# Side-chain replacements in a nanobody against a YbgC/FadM thioesterase

The target is a YbgC/FadM family acyl-CoA thioesterase from Campylobacterota: MKIKIYYEDTDAGGVVYHTNYLKYCERARSELFFSRGLMPLGEDGSGFVVRSLKCDFLTPARLGDVLEVTTEISDTKRVSIRLKQSIYRCDIKIFEMDITLVFVKNSKPSKIPQKFLKIFDTL

The starting binder is a 125-residue nanobody: QVQLQESGGGTVQPGGSLKLSCSAAPESGFEILFMGWFRQAPGQEREFVAGIAWWNDKTYYADSVKGRFTISRDNAMNAVYLQMNSVKAEDTAVYYCAAFVLDLRSILLQPRLYWGQGTQVTVSS

The two are predicted to dock like this:
Amino acid sequence: MKIKIYYEDTDAGGVVYHTNYLKYCERARSELFFSRGLMPLGEDGSGFVVRSLKCDFLTPARLGDVLEVTTEISDTKRVSIRLKQSIYRCDIKIFEMDITLVFVKNSKPSKIPQKFLKIFDTL
Amino acid sequence: QVQLQESGGGTVQPGGSLKLSCSAAPESGFEILFMGWFRQAPGQEREFVAGIAWWNDKTYYADSVKGRFTISRDNAMNAVYLQMNSVKAEDTAVYYCAAFVLDLRSILLQPRLYWGQGTQVTVSS
Repeated sequence: MKIKIYYEDTDAGGVVYHTNYLKYCERARSELFFSRGLMPLGEDGSGFVVRSLKCDFLTPARLGDVLEVTTEISDTKRVSIRLKQSIYRCDIKIFEMDITLVFVKNSKPSKIPQKFLKIFDTL
Repeated sequence: QVQLQESGGGTVQPGGSLKLSCSAAPESGFEILFMGWFRQAPGQEREFVAGIAWWNDKTYYADSVKGRFTISRDNAMNAVYLQMNSVKAEDTAVYYCAAFVLDLRSILLQPRLYWGQGTQVTVSS
């Protein structure tokens, strides 16, 4: 997934504000669902929530940069999925994140429905 | 919190056109990621119709509506529009606006899904 950096993405110092990298990663995850006519959250309150994340800000991005977000499966469990998400500028990694998602139903961890496992299998 | 207001439903002849509107009123600290439309016919599950991603204006359509329906947005109004052309009897349903929203005040940036109350579209001769 590609993202062009505009003024609205930058802080007063002229670099992308660091929490925006987390937003770009979330957009990339959500597009996996949207492209299949699915939502990562259901009308019944079920869906994926972020349990934990660890990220590294390796080098800043600036106005006019074109970034590419990549998403890979690190691990799949009955109720959780771990992903590795990286952001590149011109093949240089500028950000990386390990993130754990848990499928919940009625505010409790629940088995990931097969339809959602299929989304991640195409990674 | 985000509140959604739908309008534009009604009765239309087969082959006709109808335009649905939905506006969002997100509270401070919430960012719209995606807005779109789902529909539900009696006895059926709610199904995706069309949507638009807020960050890049990429549009998404169910196969059943491609080429007939067009989604668009108004950034200033936080609104989406569904232009329904060449409507068929199979398009008869309650149409629900949906917003996929990021809570920027959450440490984990948890997304949330909000629904409108629905607007009826009836295609009949």

The site includes a helical face carrying the target's charged K23, E26, R27 and E31 beside its F34, a loop with hydrophobic M39, P40 and L41, and a strand from F48 to V50. The binder's CDR1 and CDR2 lie mainly on the helical face, its framework meets the loop, and CDR3 reaches all three parts.

Numbering is sequential along each chain and follows no antibody scheme. Every structure and change in binding here is computed rather than measured.

## E to K at position 31

With E to K at position 31, the binder is predicted to hold the target less firmly. The glutamate, in CDR1, forms salt bridges with target K23 and R27. The mutant cannot be placed reliably, but a lysine would presumably be repelled by both.

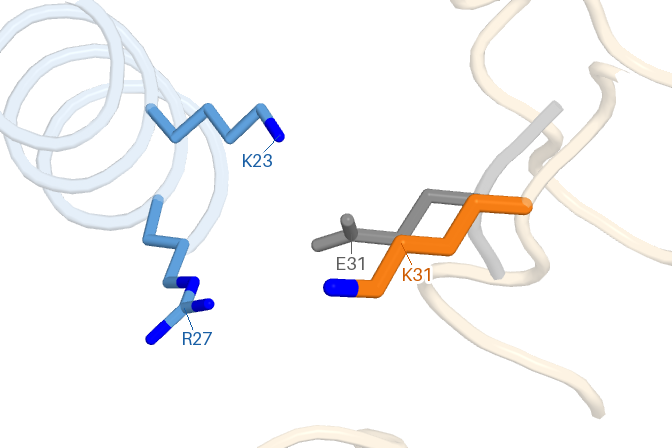
E to K at position 31, with the old side chain in gray, the new one in orange, and target K23 and R27 in blue. Each close-up shows one of several predicted models, with close polar atoms joined by dashes; the discussion ignores those that don't recur across predictions.

## Y to Q at position 60

On this prediction, Y to Q at position 60 would make binding weaker. This CDR2 tyrosine hydrogen-bonds to target E31 and rests against target F34 and S35. Glutamine can hydrogen-bond too, so the missing ring may be the trouble, although the mutant's pose is uncertain.

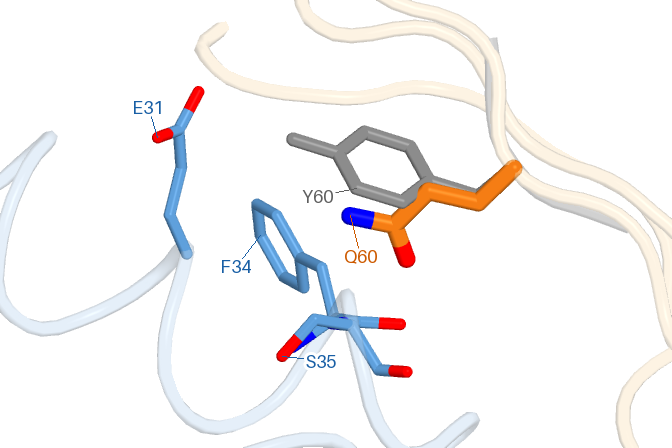
Y to Q at position 60, laid onto the parent's pose beside target E31, F34 and S35.

## K to Y at position 58, Y to L at position 60

Introducing K to Y at position 58 and Y to L at position 60 decreases the predicted affinity. Binder K58 only grazes target E31, while Y60 gives it a hydrogen bond that leucine cannot supply. No dependable pose emerges, and either replacement could be responsible.

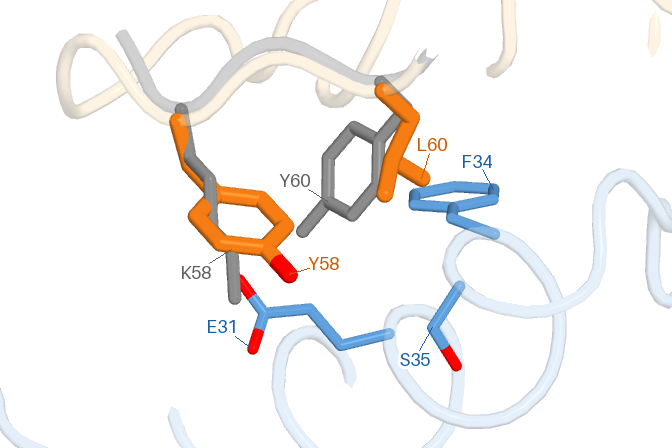
K to Y at position 58 and Y to L at position 60, laid onto the parent's pose near target E31, F34 and S35.

## L to F at position 108, Q to W at position 110

When it comes to L to F at position 108 with Q to W at position 110, modelled binding gets worse. Both original CDR3 residues lie against the target's strand, where Q110 hydrogen-bonds to the backbone of target V50. Two aromatic rings may be too bulky here, though the model is too uncertain to show it.

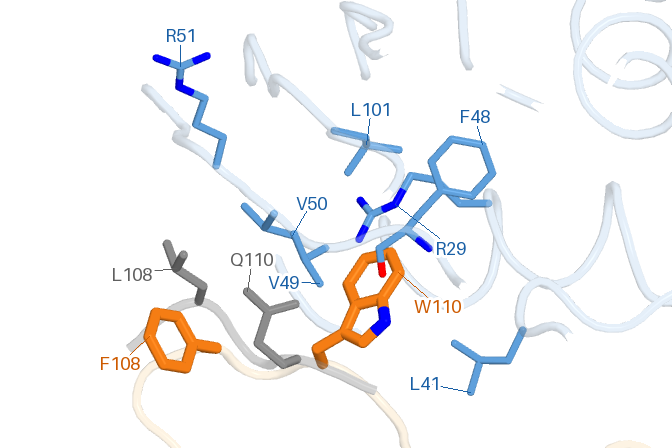
L to F at position 108 and Q to W at position 110, by the target's strand from F48 to R51.

## L to F at position 104, L to G at position 108

With L to F at position 104 and L to G at position 108, the binder is expected to grip less firmly. Binder L104 only brushes target K23, whereas L108 leans on target V50. Glycine removes that side chain and may loosen CDR3, but the pose is unresolved and the two effects cannot be separated.

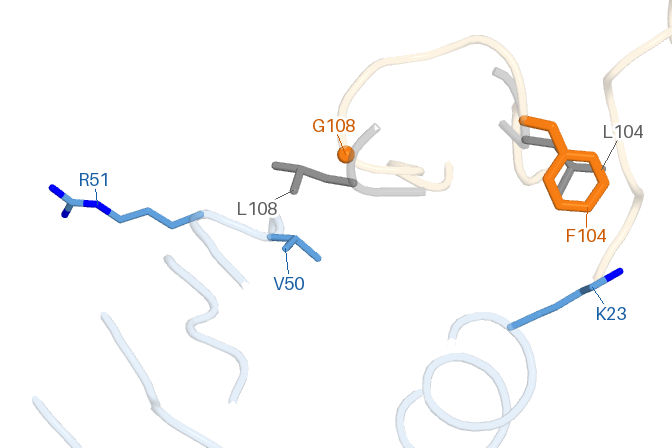
L to F at position 104 and L to G at position 108, with target K23, V50 and R51.

## Y to S at position 60

The prediction is that Y to S at position 60 would weaken binding. The mutant has no trustworthy pose, but serine is probably too short to reach target E31 or cover target F34. As with glutamine, polarity alone seems a poor substitute for tyrosine.

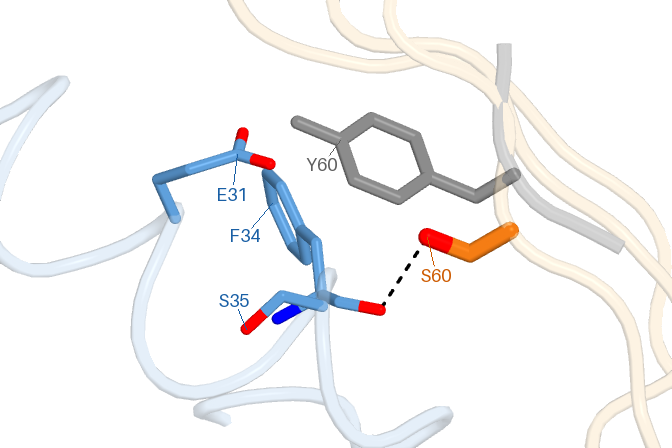
Y to S at position 60, with target E31, F34 and S35.

## L to E at position 33, F to Y at position 34

Introducing L to E at position 33 and F to Y at position 34 greatly increases the computed affinity. In CDR1, L33 hardly reaches target E26, whereas the glutamate forms a salt bridge with target R27, despite lying near the like charge of E26. The tyrosine keeps the old ring's contacts with target F34 and M39, and binder K58 gains a salt bridge to target E31.

Better charge pairing is a plausible reason, though the gain belongs to the two replacements together. This mutant becomes the parent sequence.

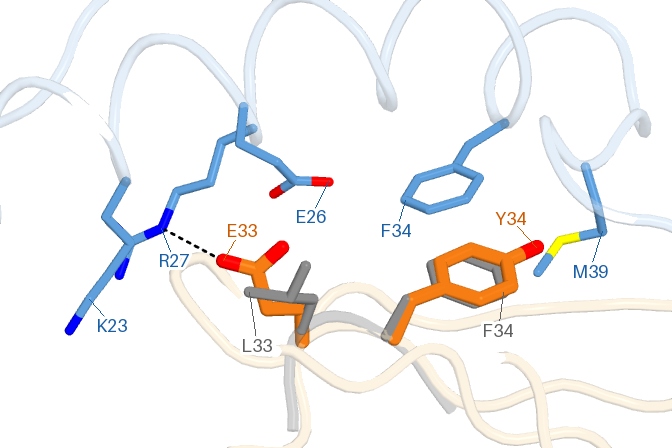
L to E at position 33 and F to Y at position 34, with target E26, R27, F34 and M39.

## F to I at position 100

For F to I at position 100, predicted binding gets worse. The CDR3 phenylalanine spans helix and loop, touching target S30, F34, M39, P40 and L41. Isoleucine retains only M39, so it apparently fails to bridge the two.

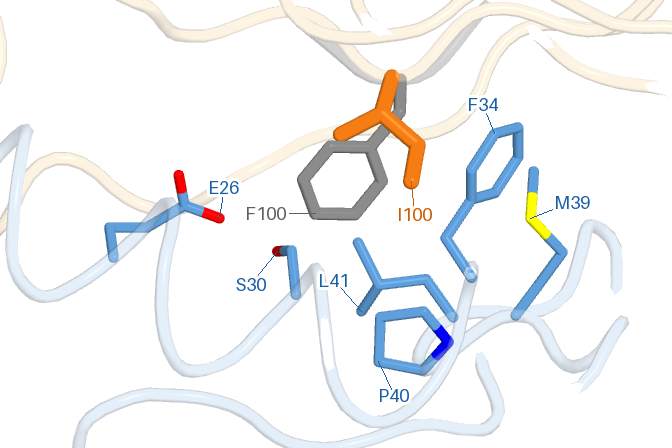
F to I at position 100, among target S30, F34, M39, P40 and L41.

## Y to E at position 34

With Y to E at position 34, the modelled binder holds the target far less firmly. The tyrosine lies against target F34 and M39. The mutant cannot be positioned with confidence, but burying a carboxylate on that greasy patch would likely be costly.

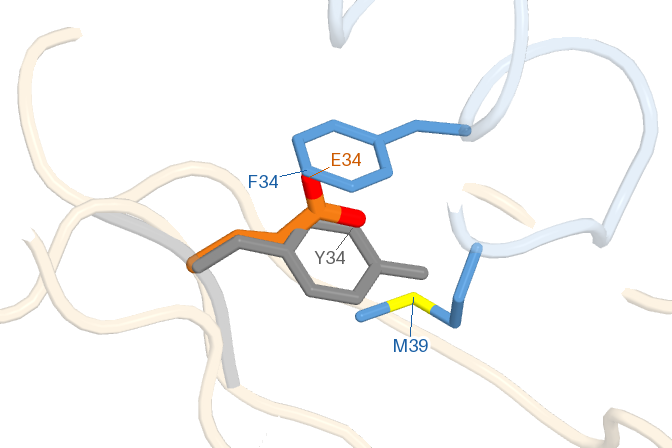
Y to E at position 34, laid onto the parent's pose beside target F34 and M39.

## L to V at position 102, L to I at position 113

On this prediction, L to V at position 102 with L to I at position 113 would make binding weaker. The shorter valine nearly loses the contact that binder L102 makes with target E26. Further along CDR3, isoleucine keeps target L41 and trades G42 for M39. Lost reach at 102 may matter, but neither change is tested alone.

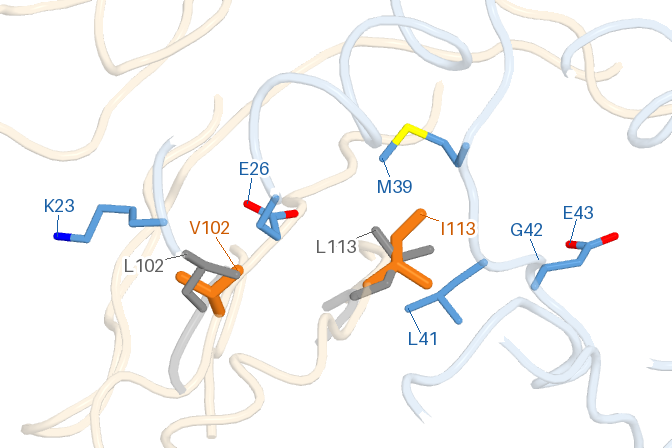
L to V at position 102 and L to I at position 113, with target E26, M39, L41 and G42.

## F to V at position 100

Introducing F to V at position 100 increases the predicted affinity. Valine touches less of the target than the ring does, but keeps target F34 and P40, both of which isoleucine loses. Binder E33 now settles against target F34 and binder P111 against target P40, while binder L108 leaves target L53.

The smaller residue may let its neighbours close in while still linking helix and loop. V100 is carried into the parent sequence.

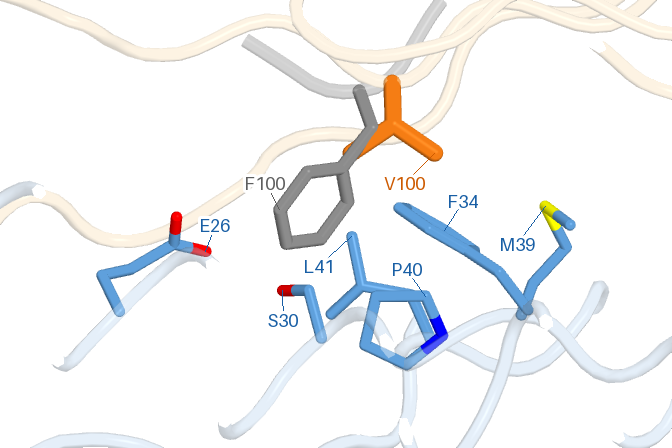
F to V at position 100, among target S30, F34, M39, P40 and L41.

## V to R at position 100

When it comes to V to R at position 100, computed binding gets much worse. Arginine keeps valine's contacts and adds a salt bridge to target E26 and a hydrogen bond to target S30, while binder E33 pairs with target R27. However, binder E33, W55 and P111 lose their packing against target F34, M1 and P40, respectively. The polar gains probably cannot pay for fitting a long, charged side chain here.

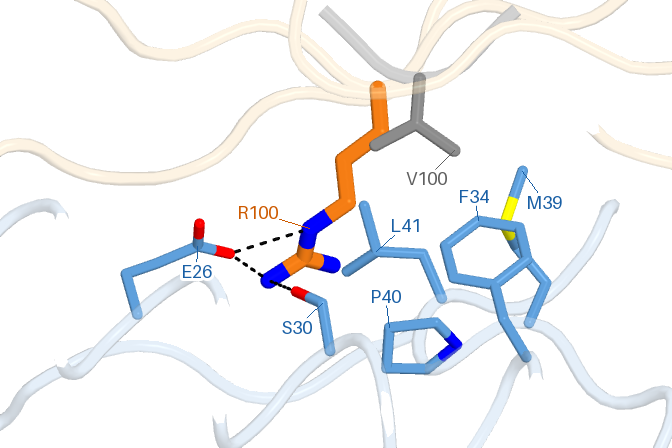
V to R at position 100, with target E26, S30, F34 and P40.

## E to L at position 33, K to R at position 58

With E to L at position 33 and K to R at position 58, the binder is predicted to hold on far less firmly. Arginine preserves the salt bridge to target E31, but leucine gives up the glutamate's contact with target F34 and only skims target E26. Binder W55 also leaves target F34, and binder V100 and P111 leave target P40. This points toward position 33 without isolating it.

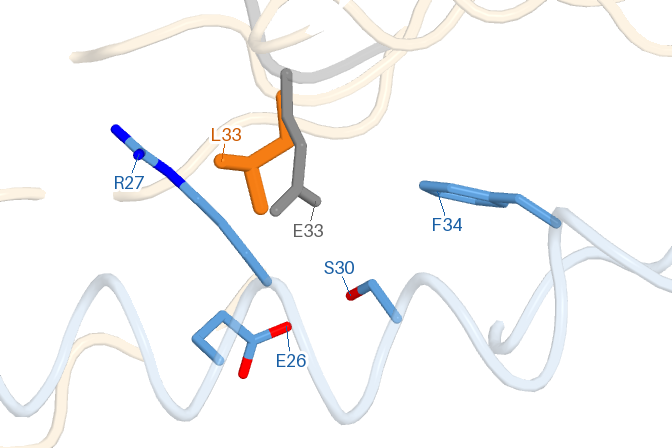
E to L at position 33, with target E26, R27, S30 and F34.

## L to P at position 108, L to F at position 113

By this calculation, L to P at position 108 with L to F at position 113 would weaken binding. Proline still meets target V50, and phenylalanine adds target P40 to M39 and L41, but the pose shifts. CDR1 gains contacts with target R27 and S30, while binder E33 and W55 lose target F34 and binder Y34 loses target M39. The lost packing may outweigh the gains.

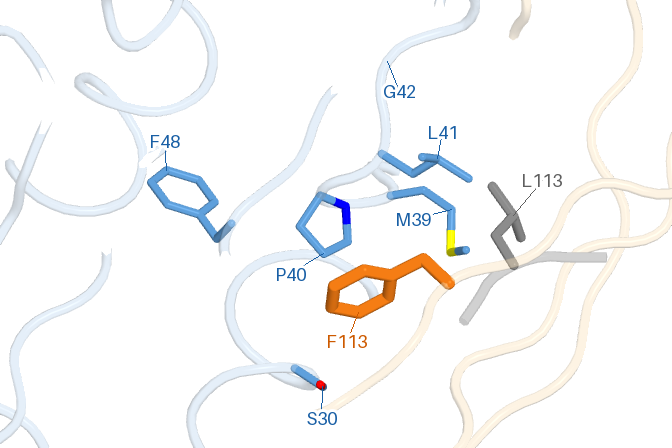
L to F at position 113, by target M39, P40 and L41.

## L to E at position 104, Q to I at position 110

Introducing L to E at position 104 and Q to I at position 110 lowers the expected affinity. Glutamate turns a glancing contact with target K23 into a salt bridge. Isoleucine, though, makes no lasting contact, forfeiting glutamine's packing on target V49 and V50 and its backbone hydrogen bond. Binder R46 and V100 also lose packing with target E43 and P40, respectively. Releasing the strand plausibly costs more than the salt bridge returns.

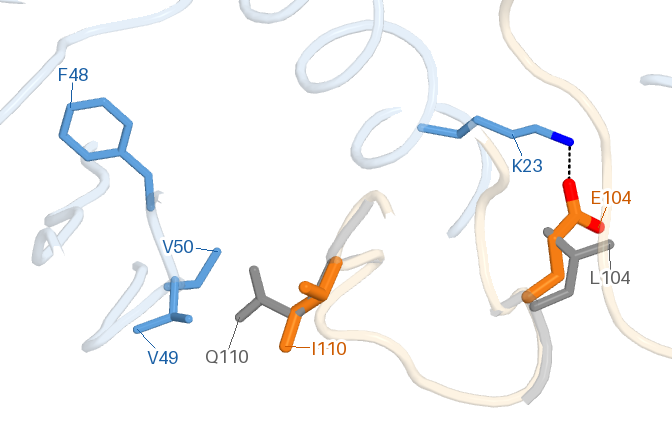
L to E at position 104 and Q to I at position 110, with target K23, F48, V49 and V50.

## W to F at position 54, L to V at position 113

For W to F at position 54 with L to V at position 113, predicted binding gets better. Neither ring at 54, in CDR2, touches the target consistently, while valine adds target P40 to M39 and L41. Binder V100 gains target M39, binder Q110 gains a hydrogen bond to the backbone of target F48, and binder E33 exchanges packing on target F34 for a hydrogen bond to target S30.

A compact residue at 113 may seat CDR3 more snugly, though position 54 could contribute indirectly. Both replacements join the parent sequence.

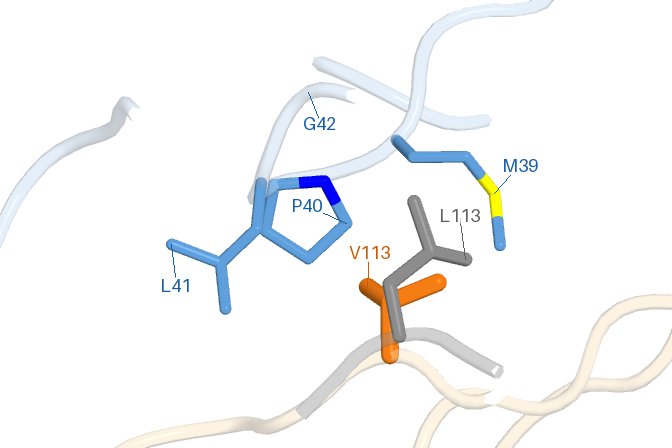
L to V at position 113, with target M39, P40, L41 and G42.

## R to S at position 112

With R to S at position 112, the binder is predicted to hold the target about as firmly. Either side chain at this CDR3 position only brushes target L41, which would explain the indifference. The parent sequence keeps its arginine.

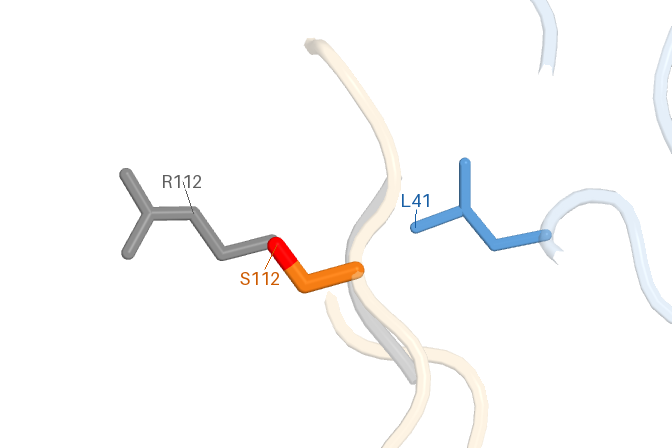
R to S at position 112, beside target L41.

## The final design and what the target wants

The best design carries L to E at position 33, F to Y at position 34, W to F at position 54, F to V at position 100 and L to V at position 113. It is predicted to bind far better than the start, and its interface is modelled with confidence.

Its sequence is: QVQLQESGGGTVQPGGSLKLSCSAAPESGFEIEYMGWFRQAPGQEREFVAGIAFWNDKTYYADSVKGRFTISRDNAMNAVYLQMNSVKAEDTAVYYCAAVVLDLRSILLQPRVYWGQGTQVTVSS

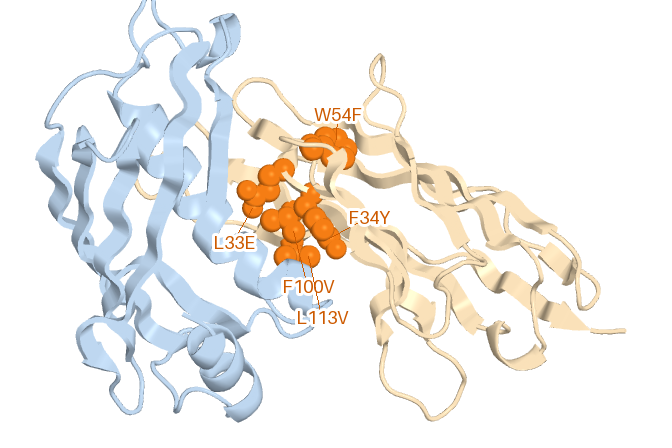
The final complex, with the target pale blue, the binder pale orange and the side chains that differ from the start as orange spheres.

The predictions favor a binder that covers target F34 and the M39 to L41 loop, using tyrosines at binder positions 34 and 60 and compact valines at 100 and 113. Binder W55 and the framework also contact the site, though those residues go untested. Around this hydrophobic centre, the preference is for glutamates at binder 31 and 33, near target K23, R27 and S30, a positive charge at 58 facing target E31, and glutamine at 110 to hydrogen-bond to the strand's backbone. The evidence at 33, 58, 110 and 113 comes only from paired replacements.

The same predictions argue against a positive charge at binder 31, glutamate at 34, arginine or even isoleucine at 100, and losing the ring at 60. They also advise against judging a replacement by its new salt bridge alone, since modelled binding can still fall when packing is lost elsewhere.